# Designing a minibinder for UPF0260 protein E6G97_22665

The binder covers a largely acidic surface of UPF0260 protein E6G97_22665, from Alphaproteobacteria, comprising an exposed strand, a helix and nearby loops. All structures and binding effects here are computed predictions, not experimental findings.

Target: MADDAPFWKTKSLADMTDGEWESLCDGCGRCCLVKLEDEDDGAIHYTDIGCRLLDGEACRCRDYANRTARVDDCVRLTAQNLADLTWLPPTCAYRLVAAGHDLYWWHPLVSHDPESVHAAGVSVRARVSADEDALPEEQLGDHIVSWPGKWPKGAKAAMAPARPPVRPKKRIGVP

Starting minibinder, 81 residues: EEYIFTVRLDGERYTVRASPGERARKDLDDDSFLVVRDFRRLDDDDLYRVRLFYYNRNAGRPRFRIRRFYFRLPREQLRRR

Predicted structure:
């Protein structure tokens, strides 16, 4: 009753508890894709190759607690370094909230369904070609993709797209 | 058939061996290498396209810095083996 506005609309990122901070992650897995930097202009190119710790179906780190000890270049997001991570996907909740935007319909905090991020086409599920340890380094350039830097169709809608109507004359053949 | 061509990178010249339709890697030093890909003939005038990536290992993020090159070469600028 006294809590009519969610924390991501009333708190700065720096003021969030650890639990609030961690709950902002939508579980998309995009930031765990291997990235390449263009030497000529500094542009960051995503690949569809995953970090060795990324579970591409669950879209979660297999060892979150120890990730920085096991992956030399793993980036731990903080309220202080977020502005420097210009490569974060446009769908990333940390980026959205830092810019003053609300969370979208597919975010688990809004939908109350951890599967909604996948259904909206935001996550890496079924889109990771290999992990970095299973692929020769010279093949990384073959895997440059653009979709992690883009919004999937329908994901920016204020509400979930309408479901197709249920056919009202459905015959029930159950014995 | 294998061909040899020259790549100019940061003032240095490197020879690279590649066959059309195949990938080729040339190590330059401990931290960098070239990858020849998409090496193919474009038309009946013996014009070839060679797509090449230069990789340079970066100790921080991202994993590699890259540079991409595209060449369109008349056959007489290629040597056969």
């Amino acid at each position: 009753m006294a809590d009519d506005a969610p924390f991501w609309k009333t708190k700065s990122l720096a003021d969030m508890t650890d639990g609030e901070w961690e709950s902002l992650c939508d579980g998309c897995g995009r930031c765990c894709l291997v990235k390449l930097e263009d030497e000529d202009d500094g542009a960051i190119h995503y690949t569809d190759i995953g970090c060795r710790l990324l579970d591409g179906e669950a879209c979660r780190c297999r060892d979150y607690a120890n990730r920085t000890a096991r992956v030399d270049d793993c980036v731990r997001l903080t309220a202080q370094n977020l502005a420097d991570l210009t490569w974060l996907p446009p769908t990333c909740a940390y980026r959205l909230v830092a810019a003053g935007h609300d969370l979208y319909w597919w975010h688990p905090l809004v939908s109350h369904d951890p599967e909604s991020v996948h259904a909206a086409g935001v996550s890496v599920r079924a889109r990771v070609s290999a992990d970095e340890d299973a692929l020769p380094e010279e093949q990384l350039g073959d895997h440059i993709v653009s979709w992690p830097g883009k919004w999937p169709k329908g994901a920016k809608a204020a509400m979930a797209p309408a479901r197709p109507p249920v056919r009202p004359k459905k015959r029930i053949g159950v014995p | 058939e294998e061909y040899i061509f020259t790549v100019r990178l940061d003032g240095e010249r490197y020879t690279v061996r590649a066959s059309p339709g195949e990938r080729a890697r040339k190590d330059l030093d401990d931290d960098s290498f070239l990858v020849v890909r998409d090496f193919r003939r474009l038309d009946d005038d013996d014009l070839y396209r060679v797509r090449l990536f230069y990789y340079n290992r970066n100790a921080g993020r991202p994993r590699f810095r890259i540079r991409r090159f595209y060449f369109r070469l008349p056959r007489e600028q290629l040597r056969r083996r």

Each round changes binder residues in the parent, the best design so far.

## Round 1

Problem: R23 forms a salt bridge with target D142, F64 rests against target L36, E137 and L140, and R67 pairs with target E39 and D40. Does R23I/F64A/R67E gain or lose predicted affinity?

Solution: It loses a great deal of predicted affinity. Those salt bridges and the ring's packing disappear, and E67 sits near the similarly charged target E39. The combination may be responsible; no single change can be blamed.

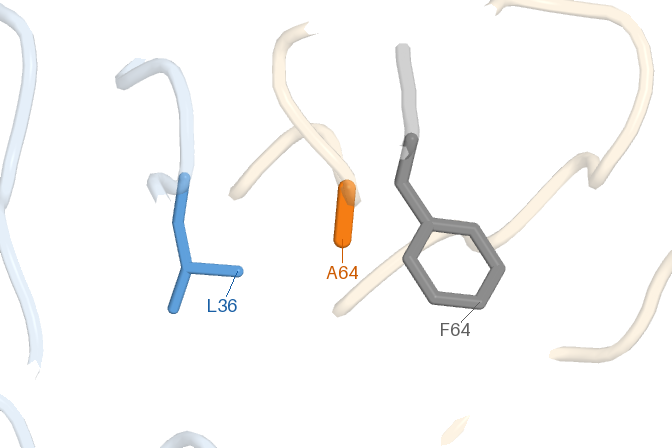
F64A near target L36, with the parent overlaid on the new pose (old side chain gray, new orange, target blue). The close-ups each come from a single predicted structure, whose polar contacts are dashed; only those that persist from model to model count as bonds in the text.

## Round 2

Problem: N56 grazes target E39, while F64, on the next strand, contacts target L36, E137 and L140. Would you estimate that N56R/F64A strengthens, weakens or preserves binding?

Solution: It strengthens predicted binding and becomes the parent. R56 finds no stable partner, and A64 keeps its backbone hydrogen bond to target E37. Binder Y55 takes over the ring's former packing partners, which may compensate for its removal.

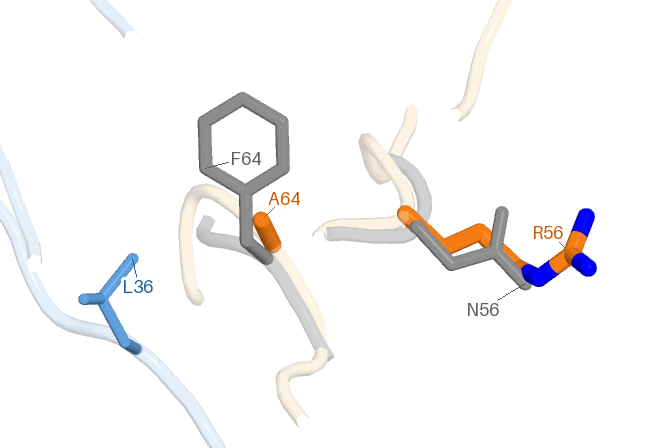
N56R/F64A with target L36, the parent overlaid on the new pose.

## Round 3

Problem: R25 pairs with target E137 and E138, loop residue R61 engages target C31, D73 and W87, and F69 touches target I172. What is the predicted effect of R25A/R61K/F69M?

Solution: Negative, and strongly so. The binder shifts, A25 and M69 lack lasting contacts, and K61 only brushes target D73. Losing several anchors together probably explains it.

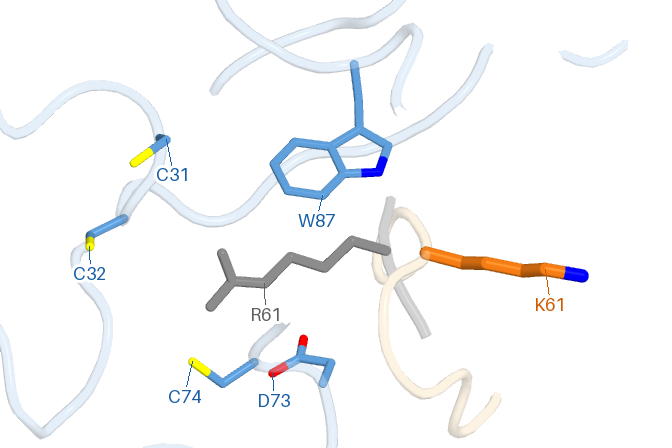
R61K with target C31, C32, D73, C74 and W87.

## Round 4

Problem: Strand residue R68 forms a salt bridge with target D38 and a hydrogen bond with target H45. Does R68M weaken modelled binding?

Solution: Yes, modelled binding weakens. M68 lies against target H45, but its neutral side chain apparently cannot replace arginine's polar interactions.

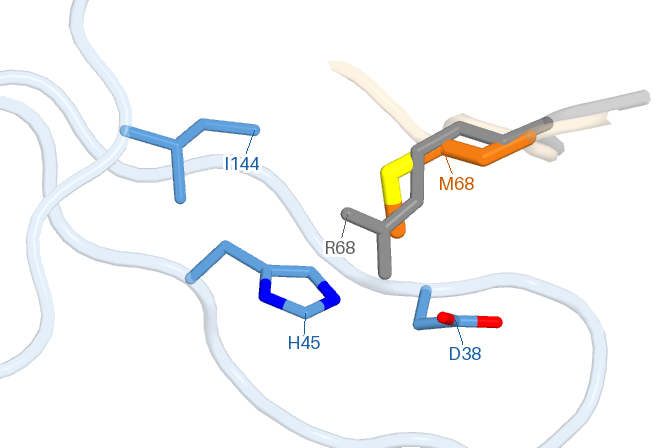
R68M with target D38, H45 and I144.

## Round 5

Problem: R61 and its loop neighbour R63 form salt bridges with target D73, and R63 also reaches target E132. Does R61N/R63Q reduce predicted affinity?

Solution: Yes, predicted affinity falls. Both amides hydrogen-bond to target D73, but the salt bridges vanish, suggesting that this patch prefers positive charge to polarity alone.

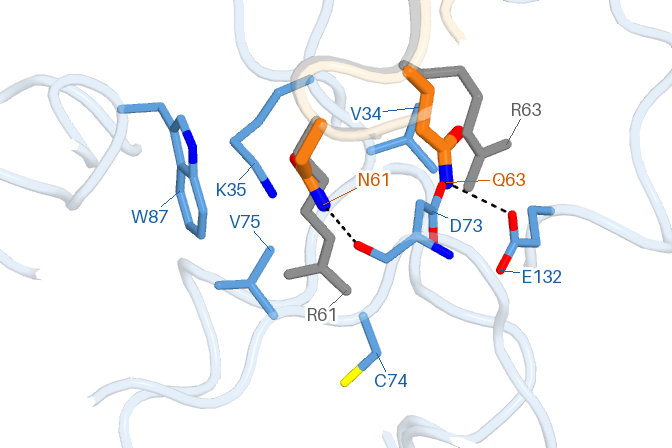
R61N/R63Q with target V34, K35, D73, W87 and E132.

## Round 6

Problem: R8 contacts G173 and P175 in the target's tail, and R67 contacts target E39 and D40. R8Q/R67W would impair predicted recognition. True?

Solution: True, predicted recognition suffers badly. Q8 lets go of the tail, while W67 still touches target E39 but cannot form the salt bridge to D40. Either loss could contribute.

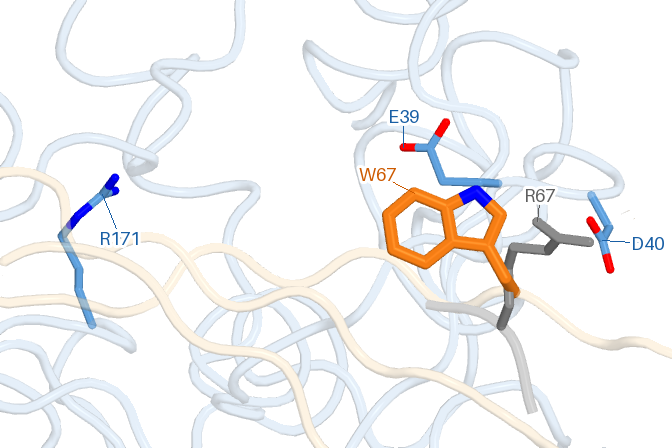
R67W with target E39, D40 and R171.

## Round 7

Problem: Strand residues R13 and V35 touch target P175 and E138, respectively. Does predicted affinity rise or fall with R13W/V35R?

Solution: Predicted affinity falls sharply, and the binder cannot be placed reliably. Arginine may be too bulky for valine's place against the helix, but no contacts are available to confirm this.

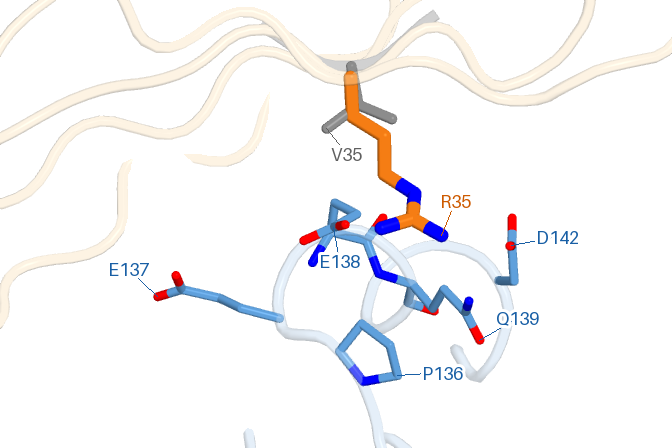
V35R overlaid on the parent's pose, near target E137, E138 and D142.

## Round 8

Problem: F33 lies across target E137 and E138, while R63 pairs with target D73 and E132. What is your estimate for F33N/R63V: stronger, weaker or preserved binding?

Solution: Much weaker, by the computed estimate, with no dependable binding arrangement. Removing both a ring at the helix and a charge in the loop plausibly takes away too much support.

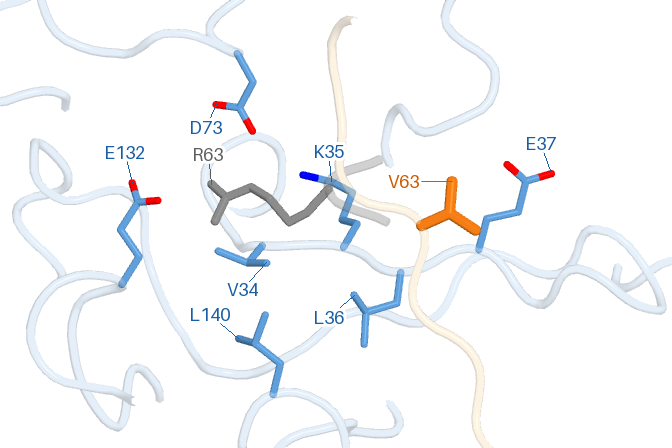
R63V overlaid on the parent's pose, near target V34, K35, D73 and E132.

## Round 9

Problem: Along one strand, F53 touches target G141 and R57 forms a salt bridge with target E137. How does F53A/R57T affect predicted binding?

Solution: Negatively, by a wide margin. The binder's placement becomes uncertain, perhaps because the shorter side chains cannot reach the helix.

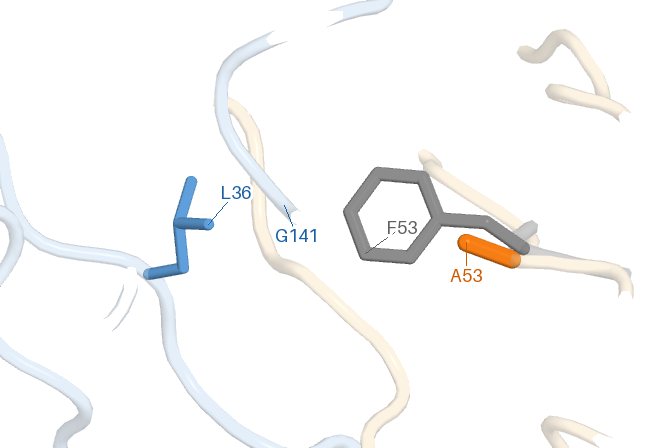
F53A overlaid on the parent's pose, near target L36 and G141.

## Round 10

Problem: R23 pairs with target D142. On the strand that joins the target's sheet, R65 pairs with target E37 and I66 touches target L36. Does R23F/R65M/I66T weaken predicted binding?

Solution: Yes, predicted binding is far weaker, and no trustworthy pose emerges. Less charge and hydrophobic surface may undermine the strand pairing.

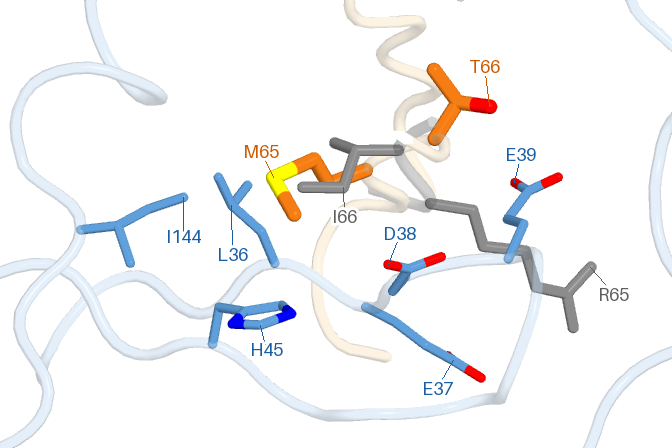
R65M/I66T with target L36, E37, D38 and E39.

## Round 11

Problem: L52 and G60 skim target I172 and D73, respectively, while loop residue P62 nestles against target K35, L36, E37 and W87. Does L52F/G60D/P62D reduce computed affinity?

Solution: Yes, computed affinity drops steeply. The binder moves, F52 and D60 make no persistent contacts, and D62 only grazes target D73. Losing proline's packing while adding acids near an acid is a plausible cause.

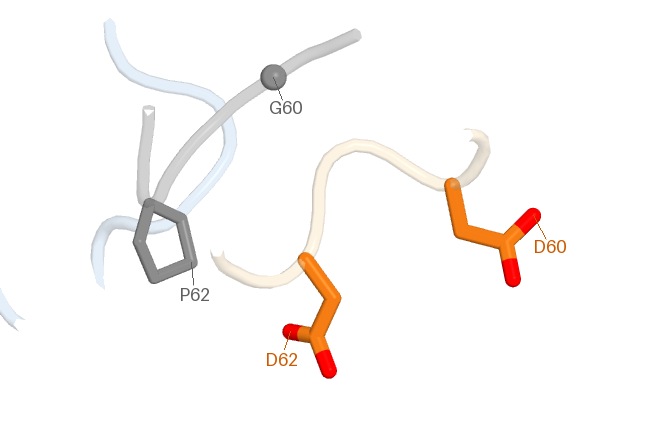
G60D/P62D, with the parent overlaid on the new pose and no target residue close enough to draw.

## Round 12

Problem: Strand residue F33 covers target E137 and E138. F33H would impair predicted recognition. True?

Solution: True, predicted recognition declines. H33 keeps the same partners, so its own contacts do not explain the result. The effect may be indirect: binder Y55 and R57 lose packing against target L36 and E137, respectively.

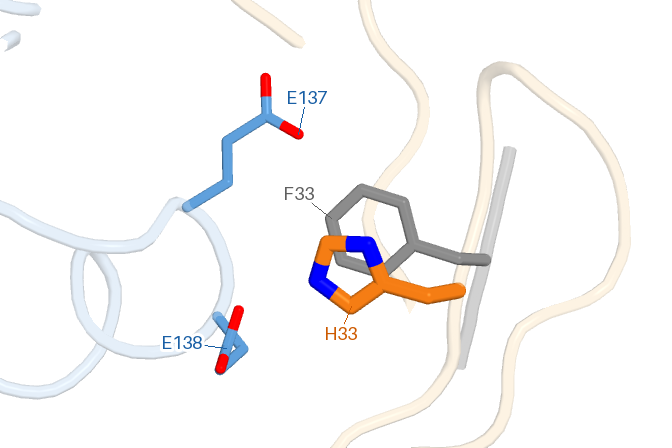
F33H with target E137 and E138.

## Round 13

Problem: F53 rests on G141 in the target's helix. Does F53W gain or lose predicted affinity?

Solution: It gains predicted affinity and becomes the parent. W53 retains target G141 and adds L36 and I144. The larger ring probably fills this hydrophobic patch better, although binder I66 loses contact with target L36.

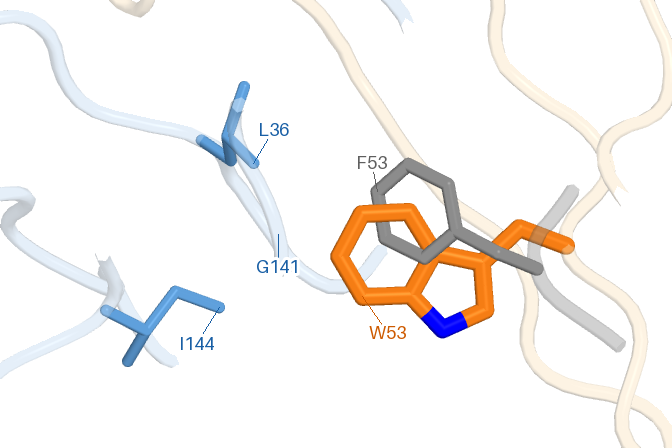
F53W with target L36, G141 and I144.

## Round 14

Problem: R56 has no regular partner, R61 pairs with target D73, and R63 pairs with target D73 and E132. Do you expect R56S/R61H/R63E to strengthen, weaken or preserve binding?

Solution: It greatly weakens predicted binding and leaves the pose unresolved. Stripping the loop of these positive charges and pointing glutamate toward acids probably turns attraction into repulsion.

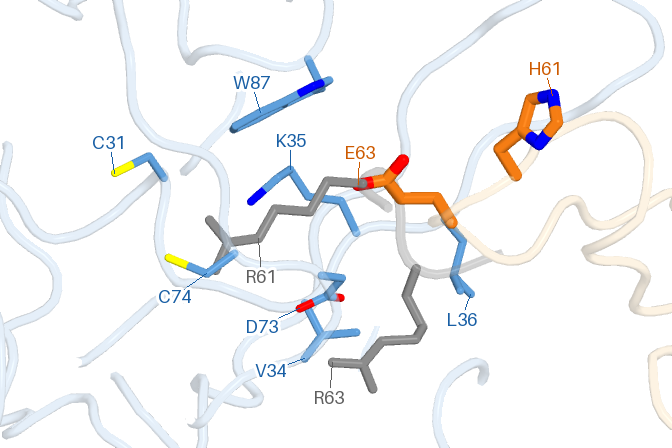
R61H/R63E overlaid on the parent's pose, near target C31, K35, D73 and W87.

## Round 15

Problem: R23 pairs with target D142, G60 brushes target D73, and R67 leans on target E39. What is the predicted effect of R23I/G60N/R67E?

Solution: Positive, and these changes are kept. I23 meets target E138, and N60 meets target V75. Despite nearby target E39 and D40, E67 packs against target K170 and hydrogen-bonds to its backbone. Binder T6, V7 and R8 also gain tail contacts, which may offset the lost salt bridge. R23I and R67E appeared in round 1 too, so their value seems to depend on context.

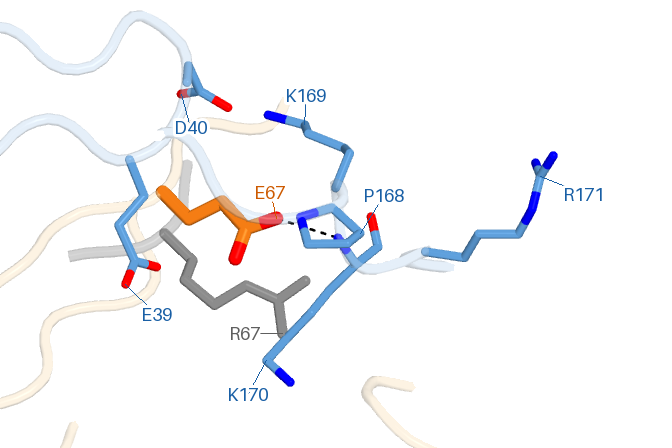
R67E with target E39, D40, K169, K170 and R171.

## What the predictions favor

The best design carries R23I/F53W/N56R/G60N/F64A/R67E. Its modelled interface is confident, and it is predicted to bind far better than the start.

Final sequence: EEYIFTVRLDGERYTVRASPGEIARKDLDDDSFLVVRDFRRLDDDDLYRVRLWYYRRNANRPRARIERFYFRLPREQLRRR

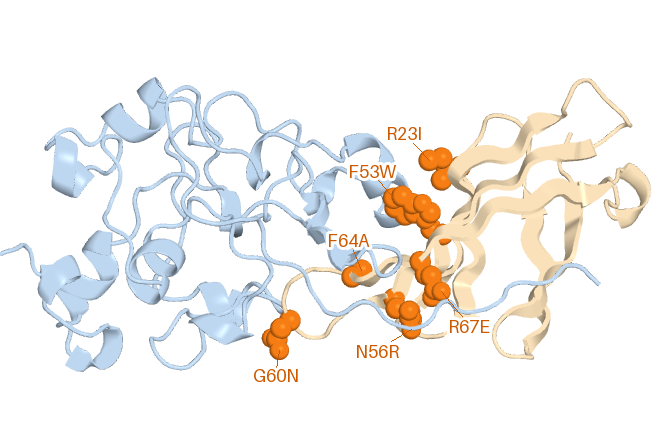
The final complex, with the target pale blue, the binder pale orange and changed side chains as orange spheres.

The predictions favor a binder strand whose backbone, at positions 63, 64 and 66, pairs with target K35, E37 and E39. Around it, they favor arginines at 61 and 63 facing target D73 and E132, and at 68 facing target D38.

Against the target's helix, they favor large aromatic rings: tryptophan at 53 and phenylalanine at 33, each supported by an isolated change. Binder R25, V35, Y55, R57 and P62 also carry the interface, as do contacts with the target's tail, but their individual contributions are unresolved.

The predictions generally disfavor neutralizing R61, R63 or R68, putting acids into the loop at 60–63, and removing several anchors together. Positive charge is not needed everywhere, however: the best design has isoleucine at 23 and a glutamate at 67 that reaches target K170.